# Mutations in an antibody Fv directed at SWR1-complex protein 7

The Fv covered a surface of Saccharomyces cerevisiae SWR1-complex protein 7 made up of helices and loops, where acidic and nonpolar residues lay beside a helix bearing arginine and lysine. All structures and binding effects described here were computed, and experiments would be needed to confirm them.

Target sequence: MDCPSNVVLLLLQLVLQRQQTLAHRDKSVDLQTLLKDPVIDNDVLVEFKTHKLVQLYGPQYCRDISLRGLKTMVTDIFANGIPKNAQSSGNDQPVTVVDLANYYYMQRINELQNTELPQLKEALLTRLEHMI

Starting Fv: VH: EVQLVQSGAEVKKPGSSVKVSCKASGGSISGFGISWVRQAPGQGLEWMGVIIKLRGITDYAQKFQGRVTITADESTSTAYMELSSLRSEDTAVYYCARPLGNENLFDFAYWGQGTLVTVSS VL: NFMLTQPHSVSESPGKTVTISCTRSSGSIDDEDVQWYQQRPGSAPTTVIYRDSKRPSGVPDRFSGSIDSSSNSASLTISGLKTEDEADYYCQSGDEIENYAVFGGGTKLTVL

The predicted pose of the binder on its target:
């Protein structure tokens, strides 16, 4: 699914938070295990759909997403993983929610710095030229 | 590698109870939905219920509500299904099943070998 | 709850292609994932398709799953039929919010 990186980052943060809550409540479960194979339940769905970022700035399909849709999105994010250049030792280690969140955080910074800010500067300059 | 090993076959009289165990050899069961599915001779698969220990969830098919109890013991990585007030139509093979991961409850990737329960006088 | 309806039996010759249907009675087939299981006599079921169309490791690519929203159904397609494919096949879906699963009635595949 083609979802904006800021929305993906939010989803990963909410998923991380859920795993931390579950591991806190049940000491028999190791948090690191949950971070590799997270629970995606209705609590995550409700928190995602009602989040201010999604409500005010998210695309329509995120505001209307079903639990099945959310699970599919997370599954696809895990399947895509982190690019090969990030891990000399990563071939043998399962990707975690934290690894993915950090990756999408850096992707978001890169998009702002190298694409969106330059595009806004060019659009502003174009408007100024047409004011004459 | 996950394997689900169930307890052995049982012969029971009508009106009694049976408790079938399902031990996971590959690690914790707490985060997974462990389901029980039965199959009467010559019949199809019938879902009975699920336990998700980590989430504090136990849900049963309406047909079995009141007669089935599903539990789990994380210290032994074992789930249990107890069916009470047995009747002859409860004669079936009982399977436990586990999903592929914690994300989904019912994409069963691992099945126990089955436990034959025979109910006769 | 909803029901999943499968044909009672299908048959086809080795090397040919068979399609087994699975029709959902109420709600949309698109609401929840569909799994397919193979069961040979005397054995536990094994998964041949999960999440509509995905194959577990070790399942041949001649097994494929698909969804038809217009007929509210799922399909299992087995191409290049082999005699070893002779088995019972079950579709399964459920409800991940209300926490229940539903199996189809099963289809006996005969390879003649």
């Amino acid at each position: 699914m083609d979802c904006p990186s800021n929305v993906v980052l939010l989803l990963l943060q909410l998923v991380l938070q859920r795993q931390q809550t579950l591991a806190h409540r049940d000491k028999s479960v190791d948090l690191q295990t949950l971070l590799k194979d997270p629970v995606i339940d209705n609590d995550v769905l409700v928190e995602f759909k009602t989040h201010k970022l999604v409500q005010l700035y998210g695309p329509q399909y995120c505001r209307d997403i079903s639990l099945r849709g959310l699970k599919t999105m997370v599954t696809d994010i895990f399947a895509n993983g982190i690019p090969k250049n990030a891990q000399s030792s990563g071939n043998d280690q399962p990707v975690t929610v934290v690894d993915l969140a950090n990756y999408y955080y850096m992707q978001r910074i890169n998009e702002l710095q190298n694409t969106e800010l330059p595009q806004l500067k060019e659009a502003l300059l174009t408007r100024l030229e047409h004011m004459i | 590698e996950v394997q689900l090993v169930q307890s052995g076959a049982e012969v029971k009289k009508p009106g009694s109870s049976v408790k079938v165990s399902c031990k996971a050899s590959g690690g914790s069961i707490s985060g997974f939905g462990i389901s029980w599915v039965r199959q009467a001779p010559g019949q199809g698969l019938e879902w009975m219920g699920v336990i998700i220990k980590l989430r504090g969830i136990t849900d049963y098919a309406q047909k079995f509500q009141g007669r089935v109890t599903i539990t789990a013991d994380e210290s032994t990585s074992t789930a249990y299904m107890e069916l009470s007030s047995l009747r002859s139509e409860d004669t079936a093979v009982y399977y436990c099943a586990r999903p592929l991961g914690n994300e989904n409850l019912f994409d069963f990737a691992y099945w126990g070998q089955g436990t034959l329960v025979t109910v006769s006088s | 709850n909803f029901m999943l309806t499968q044909p009672h039996s299908v048959s086809e010759s080795p090397g040919k292609t068979v399609t087994i249907s699975c029709t959902r009675s109420s709600g949309s087939i698109d609401d929840e994932d569909v799994q397919w299981y193979q069961q040979r006599p005397g054995s536990a079921p094994t998964t041949v398709i999960y999440r509509d169309s995905k194959r577990p490791s070790g399942v041949p690519d001649r097994f494929s799953g698909s969804i038809d929203s217009s007929s509210n159904s799922a399909s299992l397609t087995i191409s290049g039929l082999k005699t070893e494919d002779e088995a019972d096949y079950y579709c399964q879906s459920g409800d991940e919010i209300e926490n229940y699963a539903v199996f189809g009635g099963g289809t006996k595949l005969t390879v003649l």

Binder residues carry the prefix H: (heavy chain) or L: (light chain), and target residues carry none. Numbering is sequential along each chain. Each step was compared with the template, the best design up to that point.

## The CDR-H1 edge and the light-chain contacts

Relative to the starting template, H:S30F + L:D33Q probably weakened the predicted association. The phenylalanine rested against D26 and V29, which serine had only grazed, while L:Q33 kept contact with R68 but lost the salt bridge. H:L54 also came away from L22 and L34, so the new packing may have displaced existing packing. The effects of the two mutations were not separated.

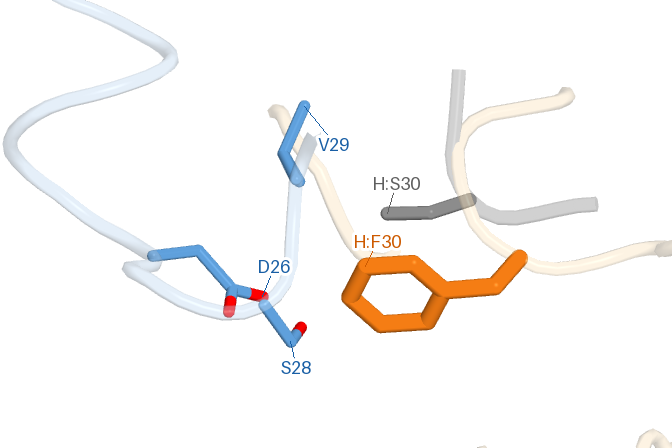
H:S30F is shown near D26, S28 and V29, with the old side chain gray, the new one orange and target residues blue. Here and below, any dashes link polar atoms that lie close in one sampled model; the description keeps to bonds found in a majority of the models.

In predicted binding, L:R51T left the Fv on par with the template. This CDR-L2 arginine had only brushed T75, and threonine made no lasting contact, suggesting that the position contributed little.

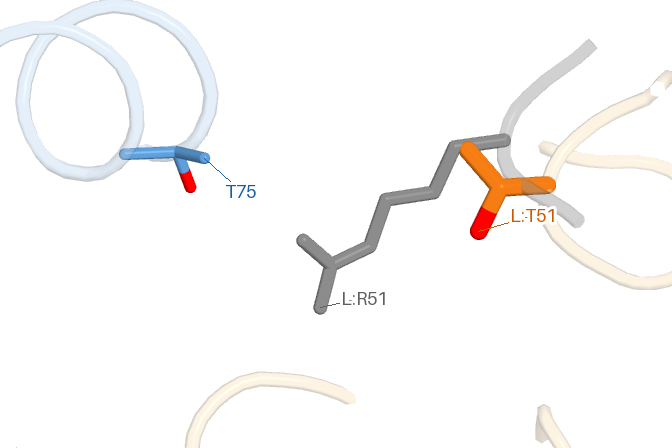
L:R51T is shown with target residue T75.

## CDR-H3 and its surroundings

H:N102Q appeared to hurt binding in the model. Asparagine had hydrogen-bonded to the side chain and backbone of D37 and packed against D37 and V39, whereas glutamine only skimmed T33, L34 and D37. The longer, more flexible side chain presumably fitted this loop poorly, and neighbouring H:E103 lost its contacts with I40 and T75.

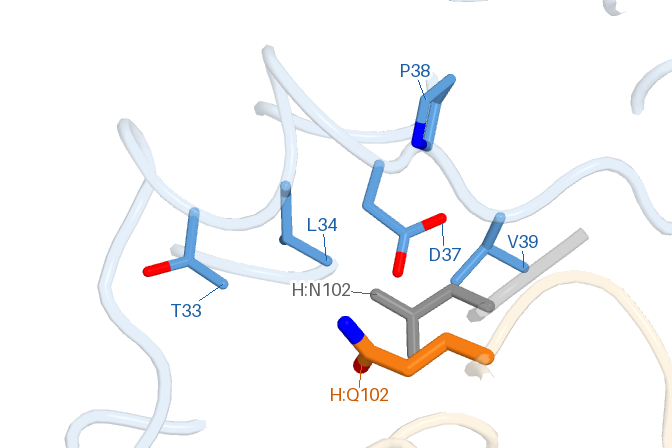
H:N102Q is shown with T33, L34, D37, P38 and V39.

With H:E103L, the predicted grip on the target tightened greatly, and this variant became the template. Leucine gave up glutamate's hydrogen bond to T75 but kept the I40 contact and the backbone hydrogen bond to K71, and it added packing against K71. A nonpolar side chain probably suited I40 and the hydrocarbon stem of K71, while avoiding the cost of stripping water from a carboxylate.

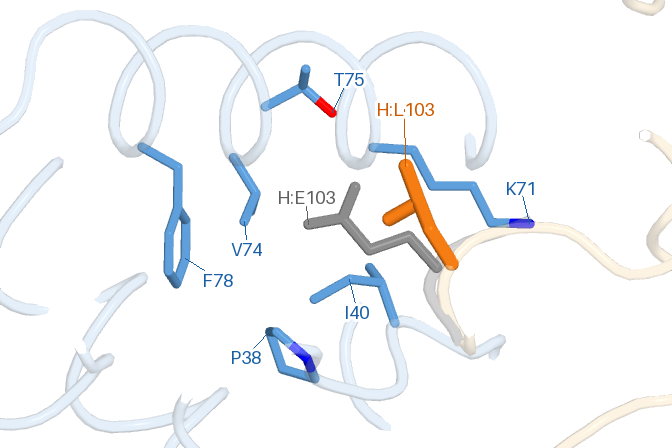
H:E103L is shown with P38, I40, K71, V74, T75 and F78.

Relative to that template, H:I52S + L:G94S strengthened the computed association, and both mutations were carried forward. Neither position, in CDR-H2 and CDR-L3 respectively, held a stable target contact before or after. H:L103 gained packing on T75 and H:L54 lost it on D26. An effect on loop shape was possible, but the contacts did not explain the gain.

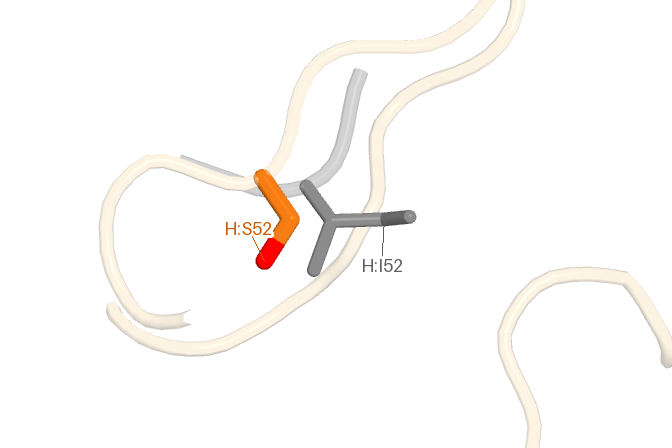
H:I52S is shown, with no target residue near enough to be drawn.

H:T58I + L:E32D was expected to bind about as well as the template. Position H:58 in CDR-H2 stayed clear of the target, and either acid at L:32 in CDR-L1 scarcely reached R68, consistent with the lack of effect.

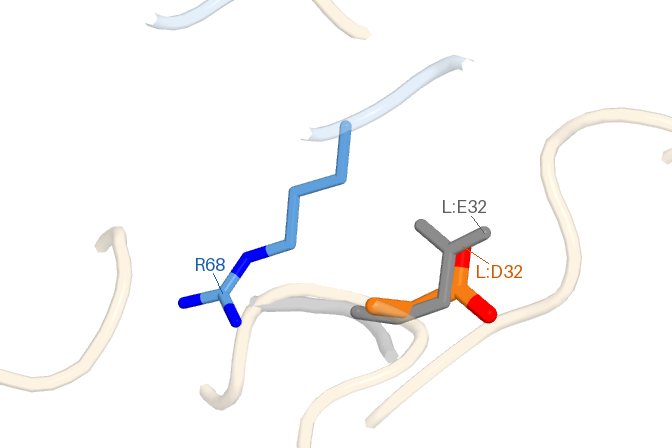
L:E32D is shown with R68.

H:N102H + L:D33W seemed to help modelled binding, and the pair entered the template. Histidine kept the backbone hydrogen bond to D37 and packed against L34 and D37. Tryptophan exchanged the R68 salt bridge for broad contact with R68, K71 and T72, including a hydrogen bond to T72. Nearby, H:L103 gained a backbone hydrogen bond with P38, and L:E32 formed a salt bridge with K71. The rings may have covered the surface more fully, but neither could be credited alone.

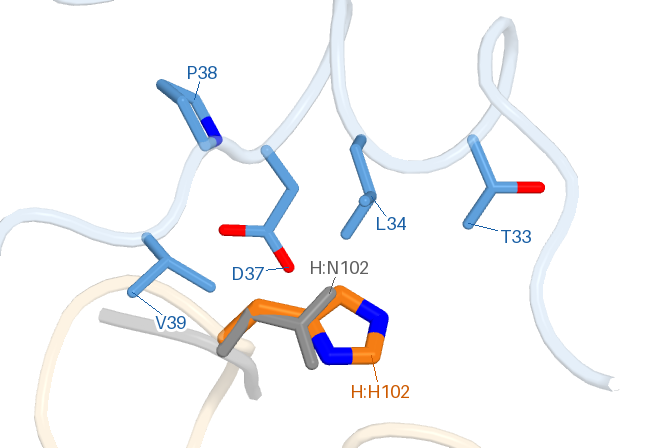
H:N102H is shown with T33, L34, D37, P38 and V39.

The computed grip of the H:H102N + H:L103W variant loosened. Asparagine recovered its hydrogen bond to the D37 backbone but lacked histidine's packing on L34. Tryptophan reached P38, V74, T75 and F78, yet lost leucine's backbone pairing with P38 and I40. Its bulk may have shifted CDR-H3 enough to outweigh the added contacts.

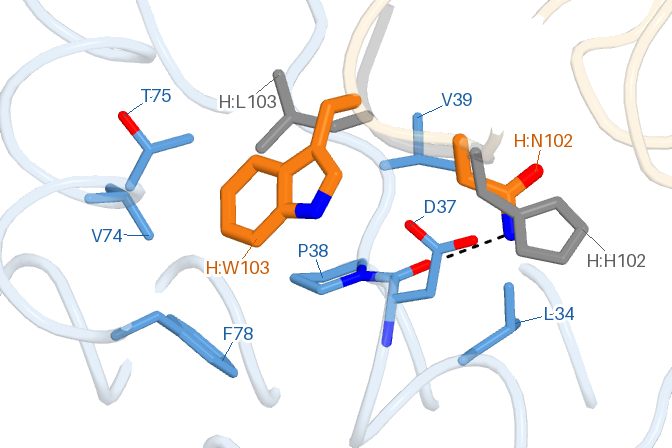
H:L103W and H:H102N are shown with L34, D37, P38, V39, V74, T75 and F78.

Relative to the template, H:T58I + H:H102N did not appreciably alter the predicted association. H:I58 again made no persistent contact, and H:N102 traded packing on L34 for a hydrogen bond to the D37 backbone. Because asparagine was tolerated here, H:W103 was the likelier cause of the preceding loss.

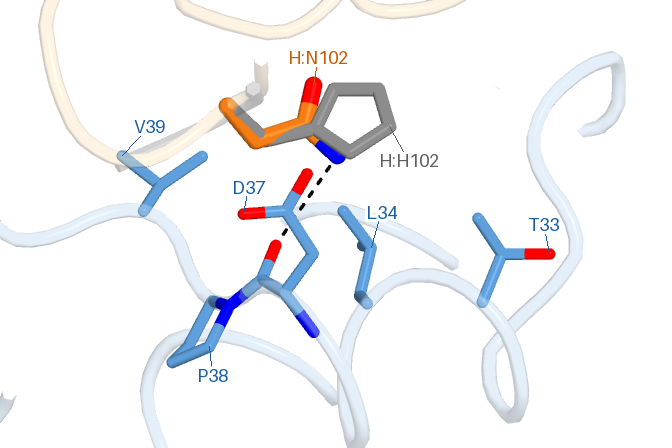
H:H102N is shown with T33, L34, D37, P38 and V39.

## The CDR-H2 patch and the K71 helix

In predicted binding, H:R55F + L:D31A made the Fv far inferior to the template. Phenylalanine retained arginine's contact with V39, adding packing on L22 and a backbone hydrogen bond to R25, but adjacent H:L54 lost its packing on D26 and L34. Position L:31 had only marginal contact with R68 in either form. Disturbance of CDR-H2 was a plausible cause, although removing an acid near R68 could also have contributed.

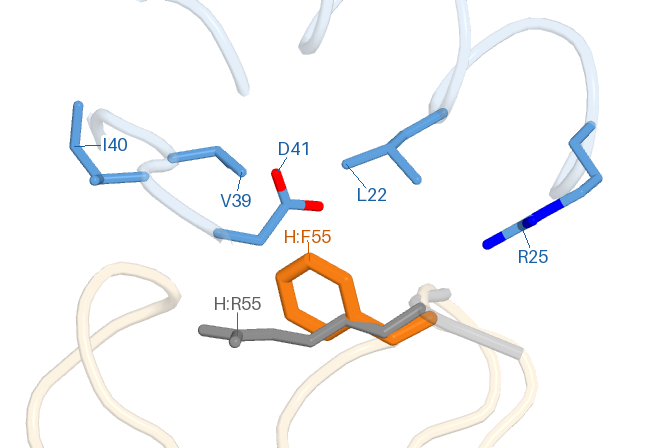
H:R55F is shown with L22, R25, V39, I40 and D41.

H:L103I + L:W33E appeared binding-neutral in the model. Isoleucine packed against I40 and K71 as leucine had, suggesting that either aliphatic side chain fitted. Glutamate at L:33 touched R68 but lacked tryptophan's contacts with K71 and T72, at no evident net cost.

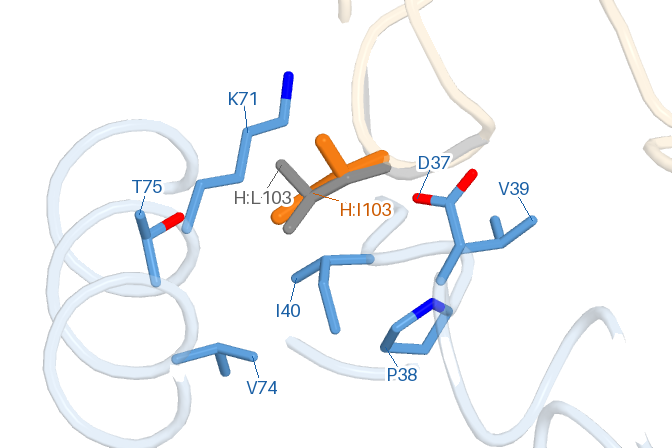
H:L103I is shown among target residues including P38, I40, K71 and V74.

With H:N104T, the predicted grip neither tightened nor loosened. Both small polar residues hydrogen-bonded to K71 and lay against it, so threonine apparently filled the same role in CDR-H3.

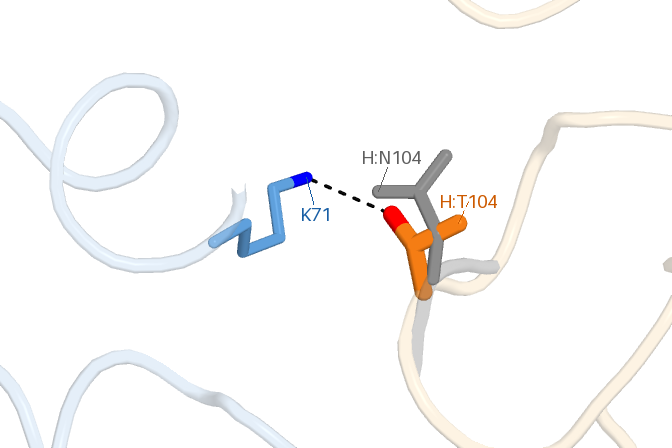
H:N104T is shown with K71.

Relative to the template, H:L54F + L:W33D weakened the computed association. Phenylalanine contacted L22, D26, V29 and L34 as leucine had, but its backbone hydrogen bond moved from D26 to R25, and H:R55 came off V39. Aspartate replaced tryptophan's packing with a salt bridge to R68. The larger ring at H:54 may have displaced CDR-H2, though this step alone could not assign the loss.

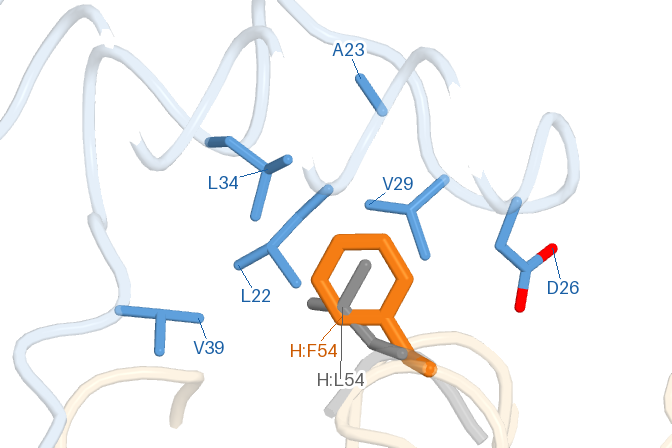
H:L54F is shown with L22, A23, D26, V29, L34 and V39.

## CDR-L1 and CDR-L3

In expected binding, L:E32F + L:I97Y was on par with the template. Position L:32 exchanged its K71 salt bridge for a backbone hydrogen bond to R68, and tyrosine added L45 to isoleucine's contact with N42. A new salt bridge from L:E98 to K71 may have compensated for the one removed.

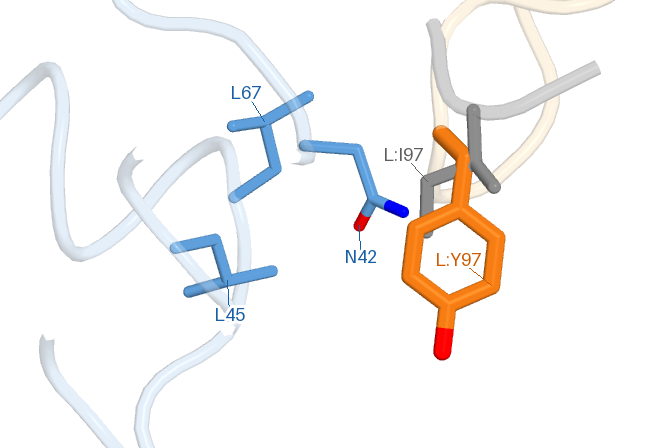
L:I97Y is shown with N42, L45 and L67.

L:W33D alone seemed neutral for modelled binding. The restored salt bridge to R68 apparently made up for tryptophan's contacts with R68, K71 and T72. This pointed to H:L54F as the harmful member of the earlier pair, and indicated that the template did not depend on tryptophan.

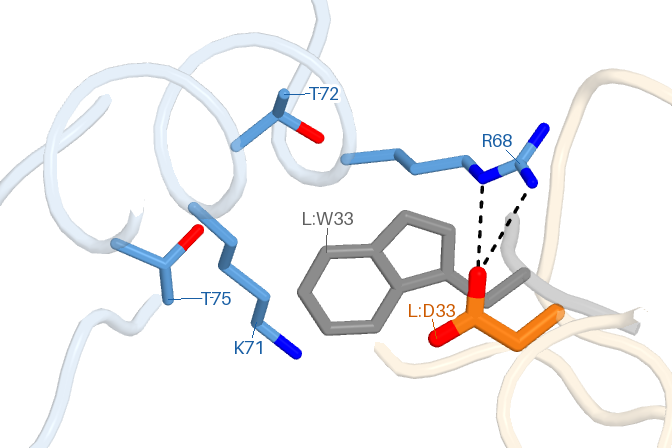
L:W33D is shown with R68, K71, T72 and T75.

## The resulting interface

The best design carried H:I52S + H:N102H + H:E103L + L:D33W + L:G94S. It was predicted to bind far better than the starting Fv, and its interface was modelled with confidence.

Best design: VH: EVQLVQSGAEVKKPGSSVKVSCKASGGSISGFGISWVRQAPGQGLEWMGVISKLRGITDYAQKFQGRVTITADESTSTAYMELSSLRSEDTAVYYCARPLGHLNLFDFAYWGQGTLVTVSS VL: NFMLTQPHSVSESPGKTVTISCTRSSGSIDDEWVQWYQQRPGSAPTTVIYRDSKRPSGVPDRFSGSIDSSSNSASLTISGLKTEDEADYYCQSSDEIENYAVFGGGTKLTVL

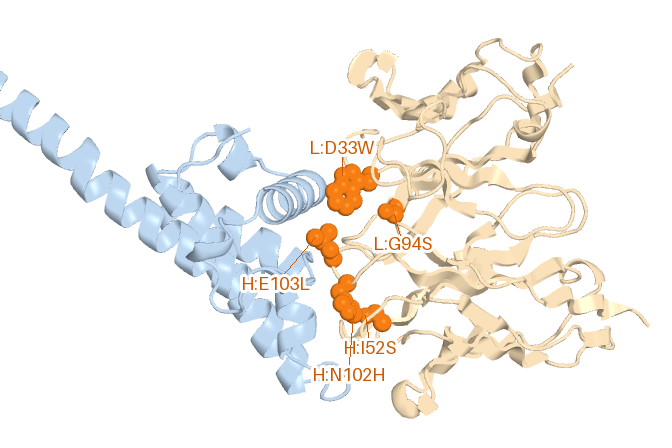
The whole complex is shown with the target pale blue, the binder pale orange and the side chains that differ from the start as orange spheres.

Above all, the predictions favored a medium-sized aliphatic residue at H:103, against I40 and K71. Leucine gave the only gain traced to a single mutation, and isoleucine appeared acceptable. They also favored histidine or asparagine at H:102 against D37, and leucine at H:54 on the patch formed by L22, V29 and L34, with arginine kept at H:55. Serines at H:52 and L:94 helped as a pair, without direct contact.

Along the R68 and K71 helix, the modelled interface was more permissive. It accepted tryptophan or aspartate at L:33 and asparagine or threonine at H:104, while L:D52 and L:E96, never varied, supplied salt bridges. The predictions argued against glutamate at H:103 and glutamine at H:102. On the less direct evidence of paired mutations, they also disfavored bulky aromatics at H:54, H:55 and H:103, even where these touched more of the target.